The target is a putative anti-sigma regulatory factor, a serine/threonine protein kinase from Catenulispora.

Target sequence, possibly a single domain: MTQSVEAAPRHSRIRTQRGPSAVLTVPARKDYVVIIRSAVAQLAACAGFTTREISDLRLAVNEACALLVTGQQSTGVIECRADVGAALNDAPGDVLRVTLAAPTGAFDTPDTDGLGWTMMTALVDAVAWAQDGVTARVDLKVRRGVRTG

Starting antibody Fv, with VH and VL each numbered sequentially: VH: DVQLQESGPSLVKPSQTLSLTCSVTGDSISLDYWSWIRKFPGNRLEYMGYVYYTGDIYYNPSLKSRISITRDTSKNQYYLDLNSVTTEDTATYYCANLTDGYWGQGTLVTVSA VL: DIVLTQSPATLSVTPGNSVSLSCRASQSVGSLLHWYQQKSHESPRLLIKFASLRESGIPSRFSGSGSGTDFTLSINSVETEDFGMYFCQQGLKLPYTFGGGTKLEIK

Co-folded model of the target and the binder:
């Protein structure tokens, strides 16, 4: 009849515990972007994201990678980290964050005026950009929709 | 909803270390960027730095070796230490997640003898 | 550091009229320019991200435009709740920098 459920806040451990993650590094060249897209899509699929969410994410990752590989011809790498966070109280589902980082390299200003930037911001729930004298990063956030099992 | 709340002393003496805590609810600091920004008298804003969810840190070069930003993911808190303060460090200090545009309410810290 | 220059410093307006606030960057920031509102004794409120993307919950009377070095925040039919400080922030290069602000006040 009764289970061992306690009133203790379950999601305090869930909120601090990281879910599935993947880290990979490829040459900062457009030929290698497919490896990043495939890895991120597979992680999202394993984490229960919908086909539409995965398709949108793949397109956003492609555009983010294009921004980072501009001007990178021979020596740079892209480091990709994909992390699934636990659902928050009242949130509809988990959050997938994809971080793409490359050396700041030869570009002064990424092309944020182009269609690629516009598509990226429309396809995911949040985009962040950070650039110092060493590294440029793009972060993409995708919220998983409600699951009906 | 996400809320950020700064806490710490409102008065610090010159040469001491200013120490502040940001408590975050509604989101996990194990994801994203978590920043400190301050606003001086006269409305000038200065970006101080961040801690990134991987543990990576950025500090504004203007603060160089005086600043330290740390975190405790088990408490969902991150921290600011600013060493060797002077009266010129008097400001309202904010913690913020700039990705989603969430800011704490700010805490005024006065550096005075 | 990228310098952001906002003008005018103060803008007096009668409610119901429309205004435009300017932010000019010392070098191109592409579309990585954000607008905040800060009322007295409140935290900053993100209005516009990426030059023109209005944040959820922000009234449609607010809009942003521009790219590169010249940016504008427009408020159509100013309401009494809109008075306060407005500032821009560039998000291209660390350290992020902020404009000096425009105070919107009742005429």
């Amino acid at each position: 009849m009764t289970q061992s459920v306690e009133a203790a806040p379950r999601h305090s451990r869930i909120r601090t515990q990281r879910g599935p993650s993947a880290v990979l590094t490829v040459p900062a060249r457009k030929d290698y972007v497919v490896i990043i897209r495939s890895a991120v899509a597979q992680l999202a699929a394993c984490a229960g994201f919908t086909t539409r969410e995965i398709s949108d994410l793949r397109l956003a990752v492609n555009e983010a990678c294009a921004l980072l590989v501009t001007g990178q011809q021979s020596t740079g790498v892209i480091e990709c980290r994909a992390d699934v966070g636990a659902a928050l109280n009242d949130a509809p589902g988990d959050v997938l964050r994809v971080t793409l980082a490359a050396p700041t390299g030869a570009f002064d200003t990424p092309d944020t005026d182009g269609l690629g930037w516009t598509m990226m911001t429309a396809l995911v729930d949040a985009v962040a950009w950070a650039q110092d004298g060493v590294t440029a990063r793009v972060d993409l956030k995708v919220r998983r929709g409600v699951r009906t099992g | 909803d996400v809320q950020l709340q700064e806490s710490g002393p409102s008065l610090v003496k010159p040469s001491q270390t200013l120490s502040l805590t940001c408590s975050v609810t509604g989101d996990s600091i194990s994801l994203d960027y978590w920043s400190w920004i301050r606003k001086f008298p006269g409305n000038r804003l200065e970006y101080m730095g961040y801690v990134y969810y991987t543990g990576d840190i950025y500090y504004n070069p203007s603060l160089k070796s005086r600043i330290s930003i740390t975190r405790d993911t088990s408490k969902n808190q991150y921290y600011l230490d600013l060493n060797s303060v002077t009266t010129e460090d008097t400001a309202t200090y904010y913690c913020a997640n700039l990705t989603d545009g969430y800011w704490g309410q700010g805490t005024l810290v006065t550096v005075s003898a | 550091d990228i310098v952001l220059t906002q003008s005018p410093a103060t803008l007096s307006v009668t409610p119901g009229n429309s205004v435009s606030l300017s932010c000019r960057a010392s070098q191109s920031v592409g579309s990585l320019l954000h607008w905040y509102q800060q009322k007295s004794h409140e935290s900053p409120r993100l209005l516009i991200k990426f030059a023109s993307l209005r944040e959820s919950g922000i009234p449609s009377r607010f809009s942003g435009s521009g790219s590169g070095t010249d940016f504008t925040l427009s408020i159509n039919s100013v309401e009494t709740e809109d008075f306060g400080m407005y500032f821009c922030q560039q998000g291209l290069k660390l350290p992020y920098t902020f404009g000096g602000g425009t105070k919107l006040e009742i005429k």

All structures and binding effects here are computed predictions, not experimental measurements.

## Mutant 1: VH D100L and VL L32A

Gain, loss or no change from this pair? A large predicted loss. In the starting design, VH Asp100 in CDR-H3 forms a salt bridge with target Lys141, and VL Leu32 in CDR-L1 rests against target Thr112, Trp117 and Trp129. The mutant cannot be placed reliably on the target. Losing the charge or shrinking the hydrophobic side chain could each be responsible.

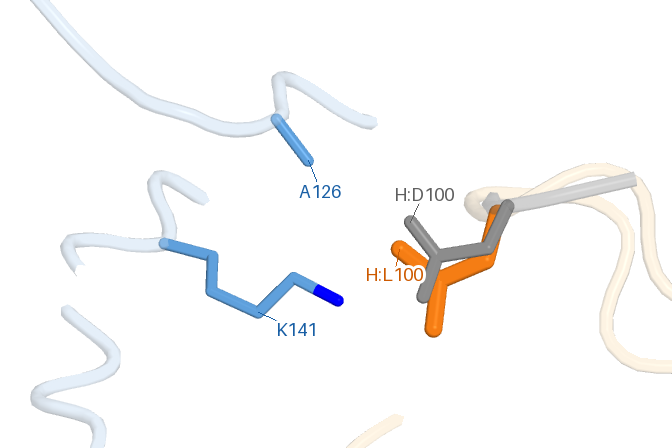
VH D100L overlaid on the earlier pose near target Ala126 and Lys141, with the old side chain gray, the new one orange and target residues blue. These views use one predicted model apiece and draw its polar contacts as dashes; a bond that most other predictions lack is treated as absent in the text.

## Mutant 2: VL F50M

Would you keep the F50M mutant or drop it? Drop it; predicted binding suffers badly. VL Phe50 in CDR-L2 lies against target Trp117, Thr121 and Val127, and with methionine no dependable binding mode emerges. Methionine is also hydrophobic, so this patch probably needs the broad, rigid face of a ring.

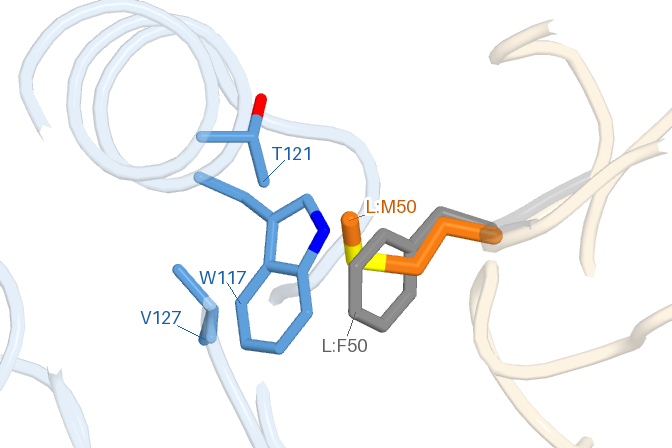
VL F50M overlaid on the earlier pose beside target Trp117, Thr121 and Val127.

## Mutant 3: VL F50R and L92Y

Would this pair make a stronger or a weaker candidate? Much weaker, the prediction suggests, and its position on the target is uncertain. Arginine puts a charge where VL Phe50 meets a largely nonpolar patch. Tyrosine enlarges VL Leu92 in CDR-L3, which fits against target Thr109, Pro110 and Trp129. Losing the Phe50 ring may be enough, as in mutant 2, so L92Y cannot be judged separately.

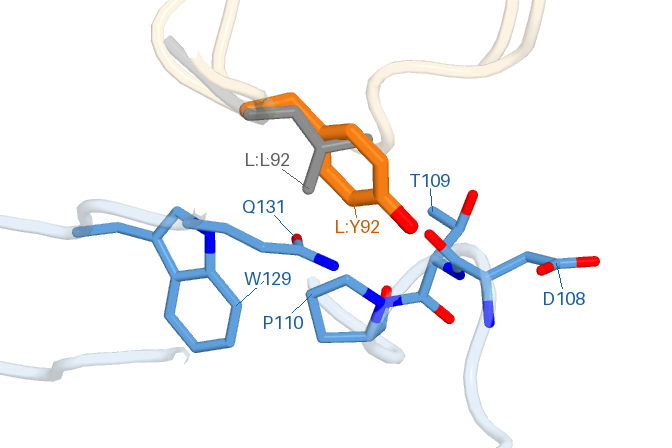
VL L92Y overlaid on the earlier pose near target Thr109, Pro110, Trp129 and Gln131.

## Mutant 4: VH Y53W

Is Y53W expected to increase affinity? No; a large decrease is expected. VH Tyr53 in CDR-H2 contacts target Arg81, Asp83 and Arg97 and hydrogen-bonds to Asp83 and Thr99. The mutant has no trustworthy pose. Tryptophan is aromatic too, but it lacks the hydroxyl and may be too wide for this polar site.

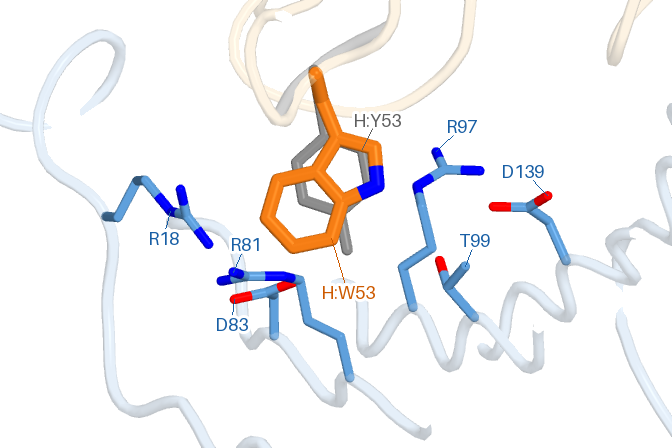
VH Y53W overlaid on the earlier pose among target Arg81, Asp83, Arg97 and Thr99.

## Mutant 5: VH D32T

If the D32T mutant were made, would it lose grip on the target? Yes, its grip is predicted to loosen sharply. VH Asp32 in CDR-H1 forms a salt bridge with target Arg97. Threonine is similar in size but neutral, and the modelled complex becomes unreliable, which suggests that the negative charge matters.

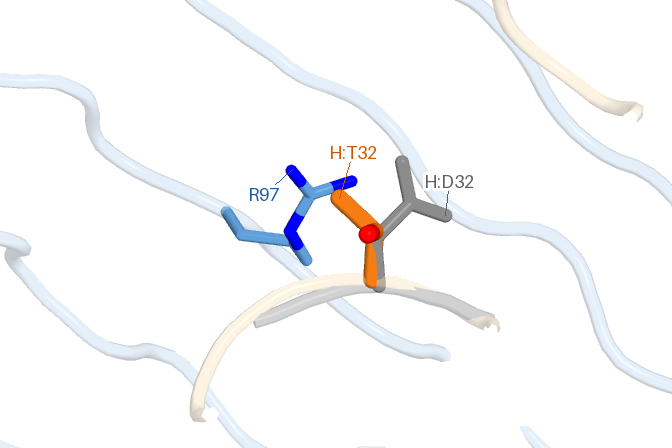
VH D32T overlaid on the earlier pose next to target Arg97.

## Mutant 6: VH D32Y and Y33K

Would this pair count as affinity-maturing? No, it severely erodes predicted affinity. D32Y again removes the charge that pairs with target Arg97. Y33K replaces a CDR-H1 ring that touches target Ala128 and Ala130 and hydrogen-bonds to Asp139. No convincing pose results. Trading an acid for a base probably suits this arginine-rich surface poorly, though neither mutation is isolated.

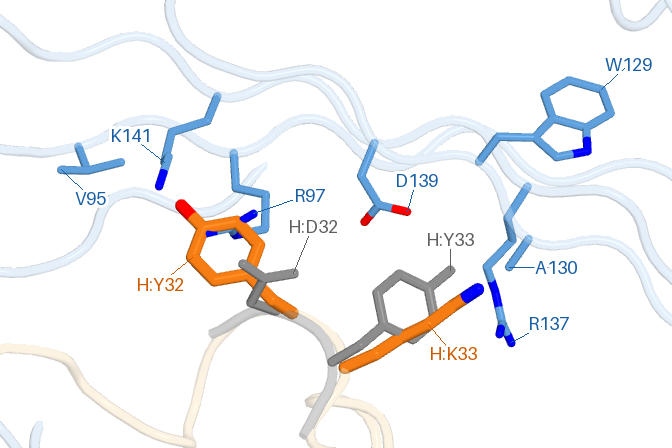
VH D32Y and Y33K overlaid on the earlier pose near target Arg97, Ala130, Arg137 and Asp139.

## Mutant 7: VH Y52F and VL G91S

Gain, loss or no change from these two mutations? A predicted loss. At VH 52 in CDR-H2, phenylalanine preserves the ring contacts with target Thr99, Arg137 and Asp139 but forfeits the hydrogen bonds to Thr99 and Asp139. VL 91 in CDR-L3 only grazes target Trp129, whether glycine or serine. The missing hydroxyl is the likelier cause, and a new contact between VH Ser28 and target Leu88 does not make up the loss.

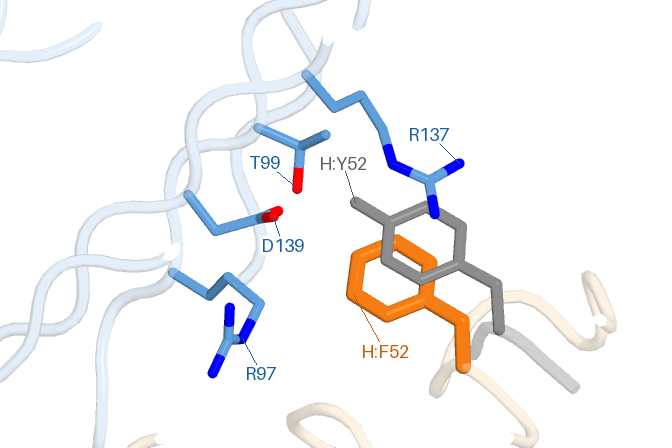
VH Y52F beside target Thr99, Arg137 and Asp139.

## Mutant 8: VL V29N and L94Y

Would you keep this pair or drop it? Drop it; computed binding falls steeply. VL Val29 in CDR-L1 hardly reaches target Thr112, while VL Leu94 in CDR-L3 lies against target Gln131 and shares a backbone hydrogen bond with it. The mutant's placement is unresolved. Tyrosine might disturb that backbone pairing, or asparagine might unsettle CDR-L1.

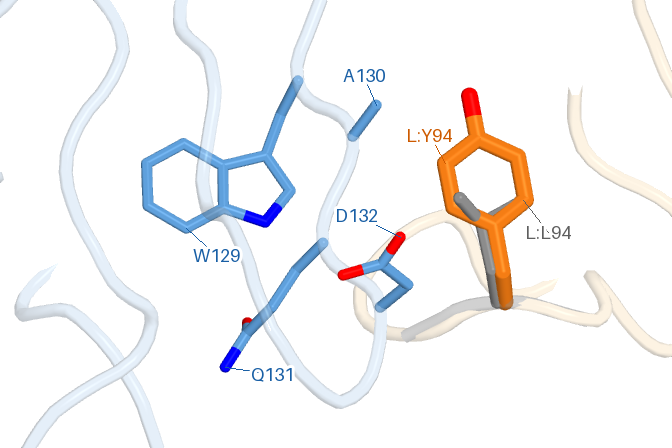
VL L94Y overlaid on the earlier pose near target Ala130, Gln131 and Asp132.

## Mutant 9: VH Y52Q

Would the Y52Q mutant be a stronger or a weaker candidate? Far weaker, by prediction. Glutamine can form hydrogen bonds, but it lacks the ring that VH Tyr52 lays across target Thr99, Arg137 and Asp139. Phenylalanine in mutant 7 still gives a defined complex and glutamine does not, so the ring appears to be the main requirement.

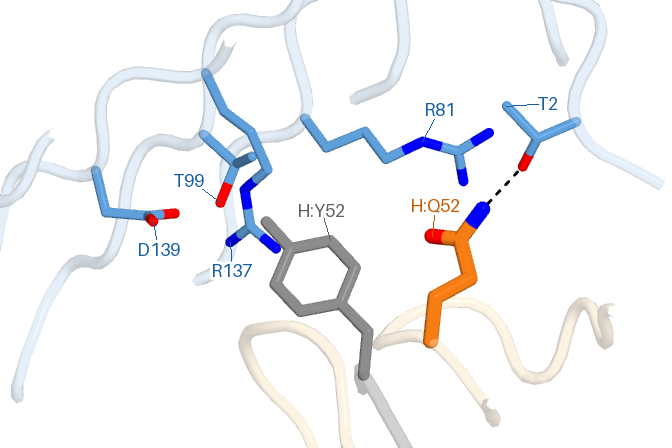
VH Y52Q with target Arg81, Thr99, Arg137 and Asp139.

## Mutant 10: VH T99S and VL L32N

Is this pair expected to increase affinity? No; a steep decrease is expected, with no reliable pose. Serine removes a methyl group from VH Thr99 in CDR-H3, which touches target Ala128. Asparagine puts a polar amide where VL Leu32 meets target Trp117 and Trp129. Both reduce nonpolar contact surface, a plausible cause that cannot be assigned to either alone.

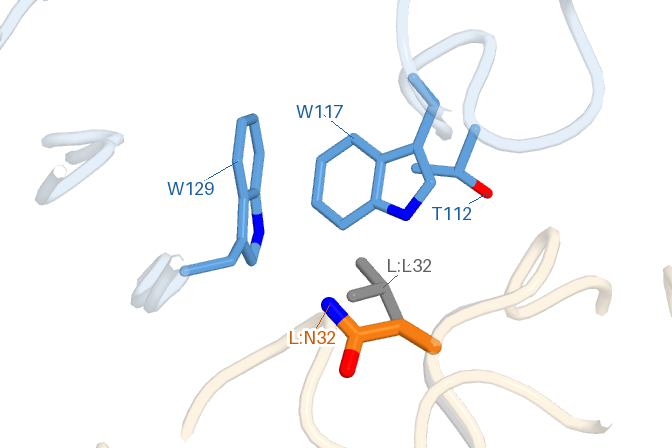
VL L32N overlaid on the earlier pose beside target Thr112, Trp117 and Trp129.

## Mutant 11: VH S28G

Would the S28G mutant lose grip on the target? No, its grip is predicted to tighten. VH Ser28 in CDR-H1 only brushes target Leu88, and glycine only brushes Val95. The new contacts come from nearby VH Leu31, which settles against target Asp83 and Gly85 and makes a backbone hydrogen bond to Arg97. Glycine's flexibility may let the loop sit closer. This mutant becomes the current lead.

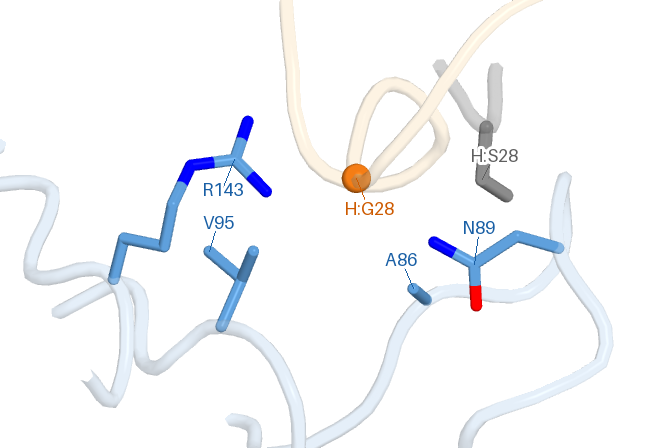
VH S28G, with the old binder overlaid on the new pose, near target Ala86, Asn89, Val95 and Arg143.

## Mutant 12: VH T99L

Would T99L be considered affinity-maturing? Yes, it raises predicted affinity. VH Thr99 touches only target Ala128, whereas leucine spans Ala126, Val127, Ala128 and Lys141, probably filling space over these strands with nonpolar surface. VH Leu31 also reaches target Val84, and VL Ser31 and Ser67 gain hydrogen bonds to target Asp113.

There are costs: VH Asp32 loses its close packing with target Arg97, and VH Tyr33 loses its contact with target Ala130 and its bond to Asp139. T99L joins S28G in the current lead.

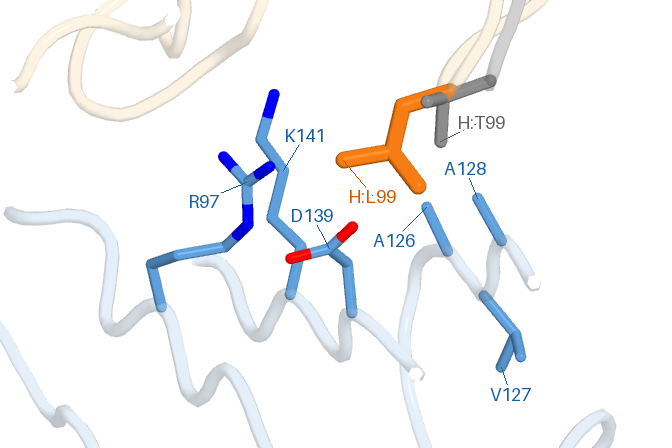
VH T99L against target Ala126, Val127, Ala128 and Lys141.

## Mutant 13: VL L53Q and K93Q

Gain, loss or no change from the two glutamines? A predicted gain. VL Leu53 in CDR-L2 has no lasting contact with the target, but glutamine there hydrogen-bonds to target Thr121. VL Lys93 in CDR-L3 skims target Ala106 and Gln131, and its replacement skims only Gln131. The new bond is the most visible explanation, although removing the lysine's charge could contribute. Both mutations are carried into the current lead.

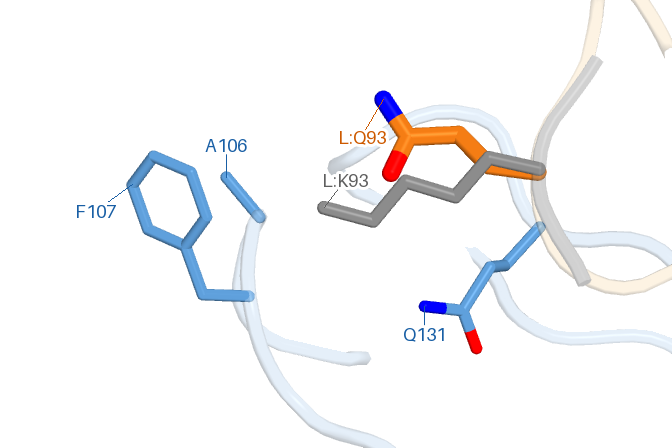
VL K93Q near target Ala106, Phe107 and Gln131.

## Mutant 14: VL L92R

Would you keep the L92R mutant or drop it? Drop it; modelled binding suffers. In the current lead, VL Leu92 contacts target Thr109, Pro110 and Gln131 and pairs with the Gln131 backbone. Arginine keeps Pro110 and hydrogen-bonds to Trp129 and Gln131, but gives up Thr109 and that backbone pairing.

The binder shifts. VH Tyr33 gains bonds to target Arg137 and Asp139, while VH Leu31 leaves target Val84, VH Leu99 leaves target Lys141, and VL Lys49 loses its bond to the target Val127 backbone. The added polar contacts apparently do not repay the lost fit.

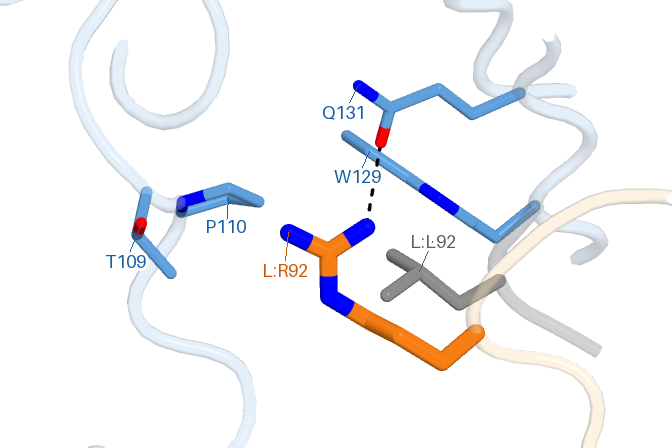
VL L92R among target Thr109, Pro110, Trp129 and Gln131.

## Mutant 15: VH L99T

Would the L99T mutant be a stronger or a weaker candidate? Much weaker, according to the prediction. Restoring threonine removes the leucine that covers target Ala126, Val127, Ala128 and Lys141, and the pose becomes uncertain. The direction agrees with mutant 12. The contacts do not explain the size of the drop, since earlier leads bind in the model with threonine here.

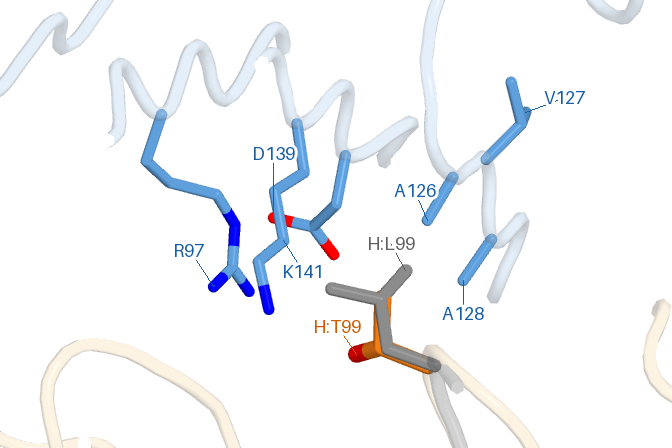
VH L99T overlaid on the earlier pose near target Ala126, Val127, Ala128 and Lys141.

## Mutant 16: VH Y33E

Is Y33E expected to increase affinity? No; a decrease is expected. VH Tyr33 covers target Ala128. Glutamate abandons that contact and forms a salt bridge with target Arg137, but it also sits close to the negative Asp139. Repulsion and lost packing probably outweigh the new bridge. Elsewhere, VH Tyr52 gains a bond to target Arg97, while VL Lys49 loses its bond to target Val127.

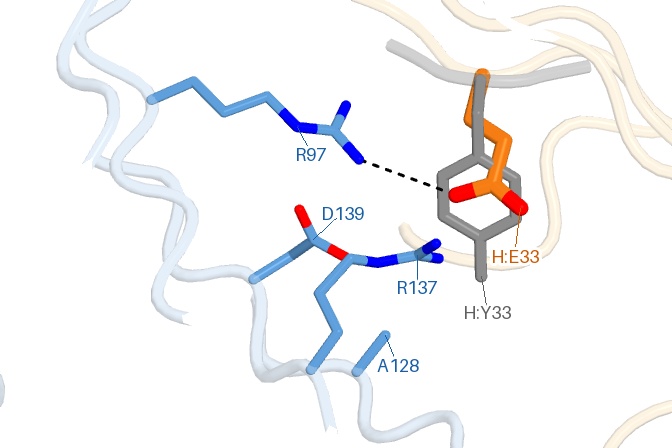
VH Y33E near target Ala128, Arg137 and Asp139.

## Mutant 17: VL G91S and L92R

Would this double mutant lose grip on the target? Yes, its grip is predicted to loosen. VL Ser91, like glycine, scarcely meets target Trp129, and VL Arg92 makes the same exchanges as in mutant 14. VH Tyr52 and VL Ser31 gain hydrogen bonds, but VH Asp100 loses a salt bridge with target Arg143 and VL Lys49 again releases target Val127. L92R is unfavorable alone, and G91S does not rescue it.

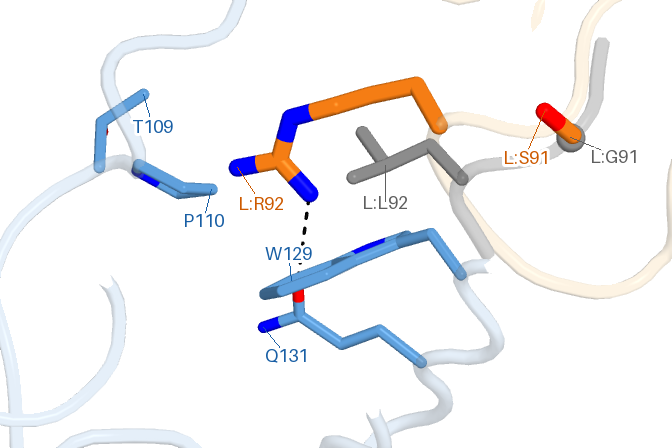
VL G91S and L92R near target Thr109, Pro110, Trp129 and Gln131.

## What the target wants

The best design is mutant 13, carrying VH S28G and T99L with VL L53Q and K93Q. It is predicted to bind far better than the start, and its interface is modelled with confidence.

Its sequence: VH: DVQLQESGPSLVKPSQTLSLTCSVTGDGISLDYWSWIRKFPGNRLEYMGYVYYTGDIYYNPSLKSRISITRDTSKNQYYLDLNSVTTEDTATYYCANLLDGYWGQGTLVTVSA VL: DIVLTQSPATLSVTPGNSVSLSCRASQSVGSLLHWYQQKSHESPRLLIKFASQRESGIPSRFSGSGSGTDFTLSINSVETEDFGMYFCQQGLQLPYTFGGGTKLEIK

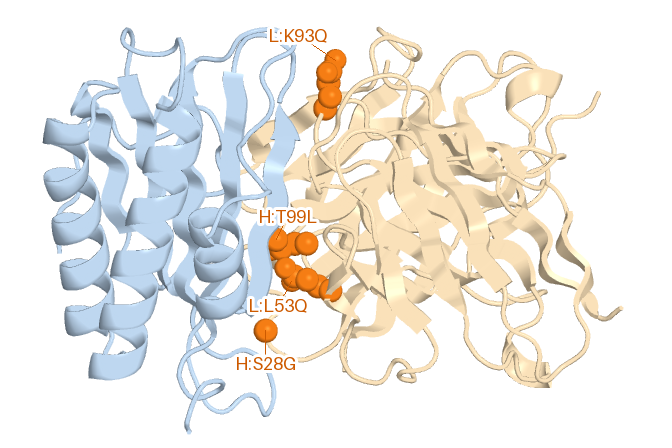
The final complex, with the target pale blue, the binder pale orange and side chains that differ from the start as orange spheres.

The predictions favor hydrophobic side chains over the target's surface from Ala126 to Trp129 and around Trp117: leucine at VH 99, phenylalanine at VL 50 and, on evidence from double mutants, leucine at VL 32. Leucines at VL 92 and 94 accompany backbone pairing with target Gln131. At the margins, the predictions favor glycine at VH 28, which seems to help VH Leu31 reach the target, and the glutamine pair at VL 53 and 93, with Gln53 bonding to target Thr121.

On the charged strands, they favor acids facing basic residues: VH Asp32 with target Arg97 and Lys141, and VH Asp100, changed only in a double mutant, with target Lys141 and Arg143. Tyrosines at VH 52 and 53 supply both rings and hydrogen bonds, to target Asp139 and Asp83 respectively, while VH Tyr33 covers target Ala128.

The predictions disfavor removing those acids, replacing the rings with flexible or charged side chains, enlarging VH 53 to tryptophan and putting arginine at VL 92. A new salt bridge or hydrogen bond does not appear to pay when it costs good packing or brings like charges together.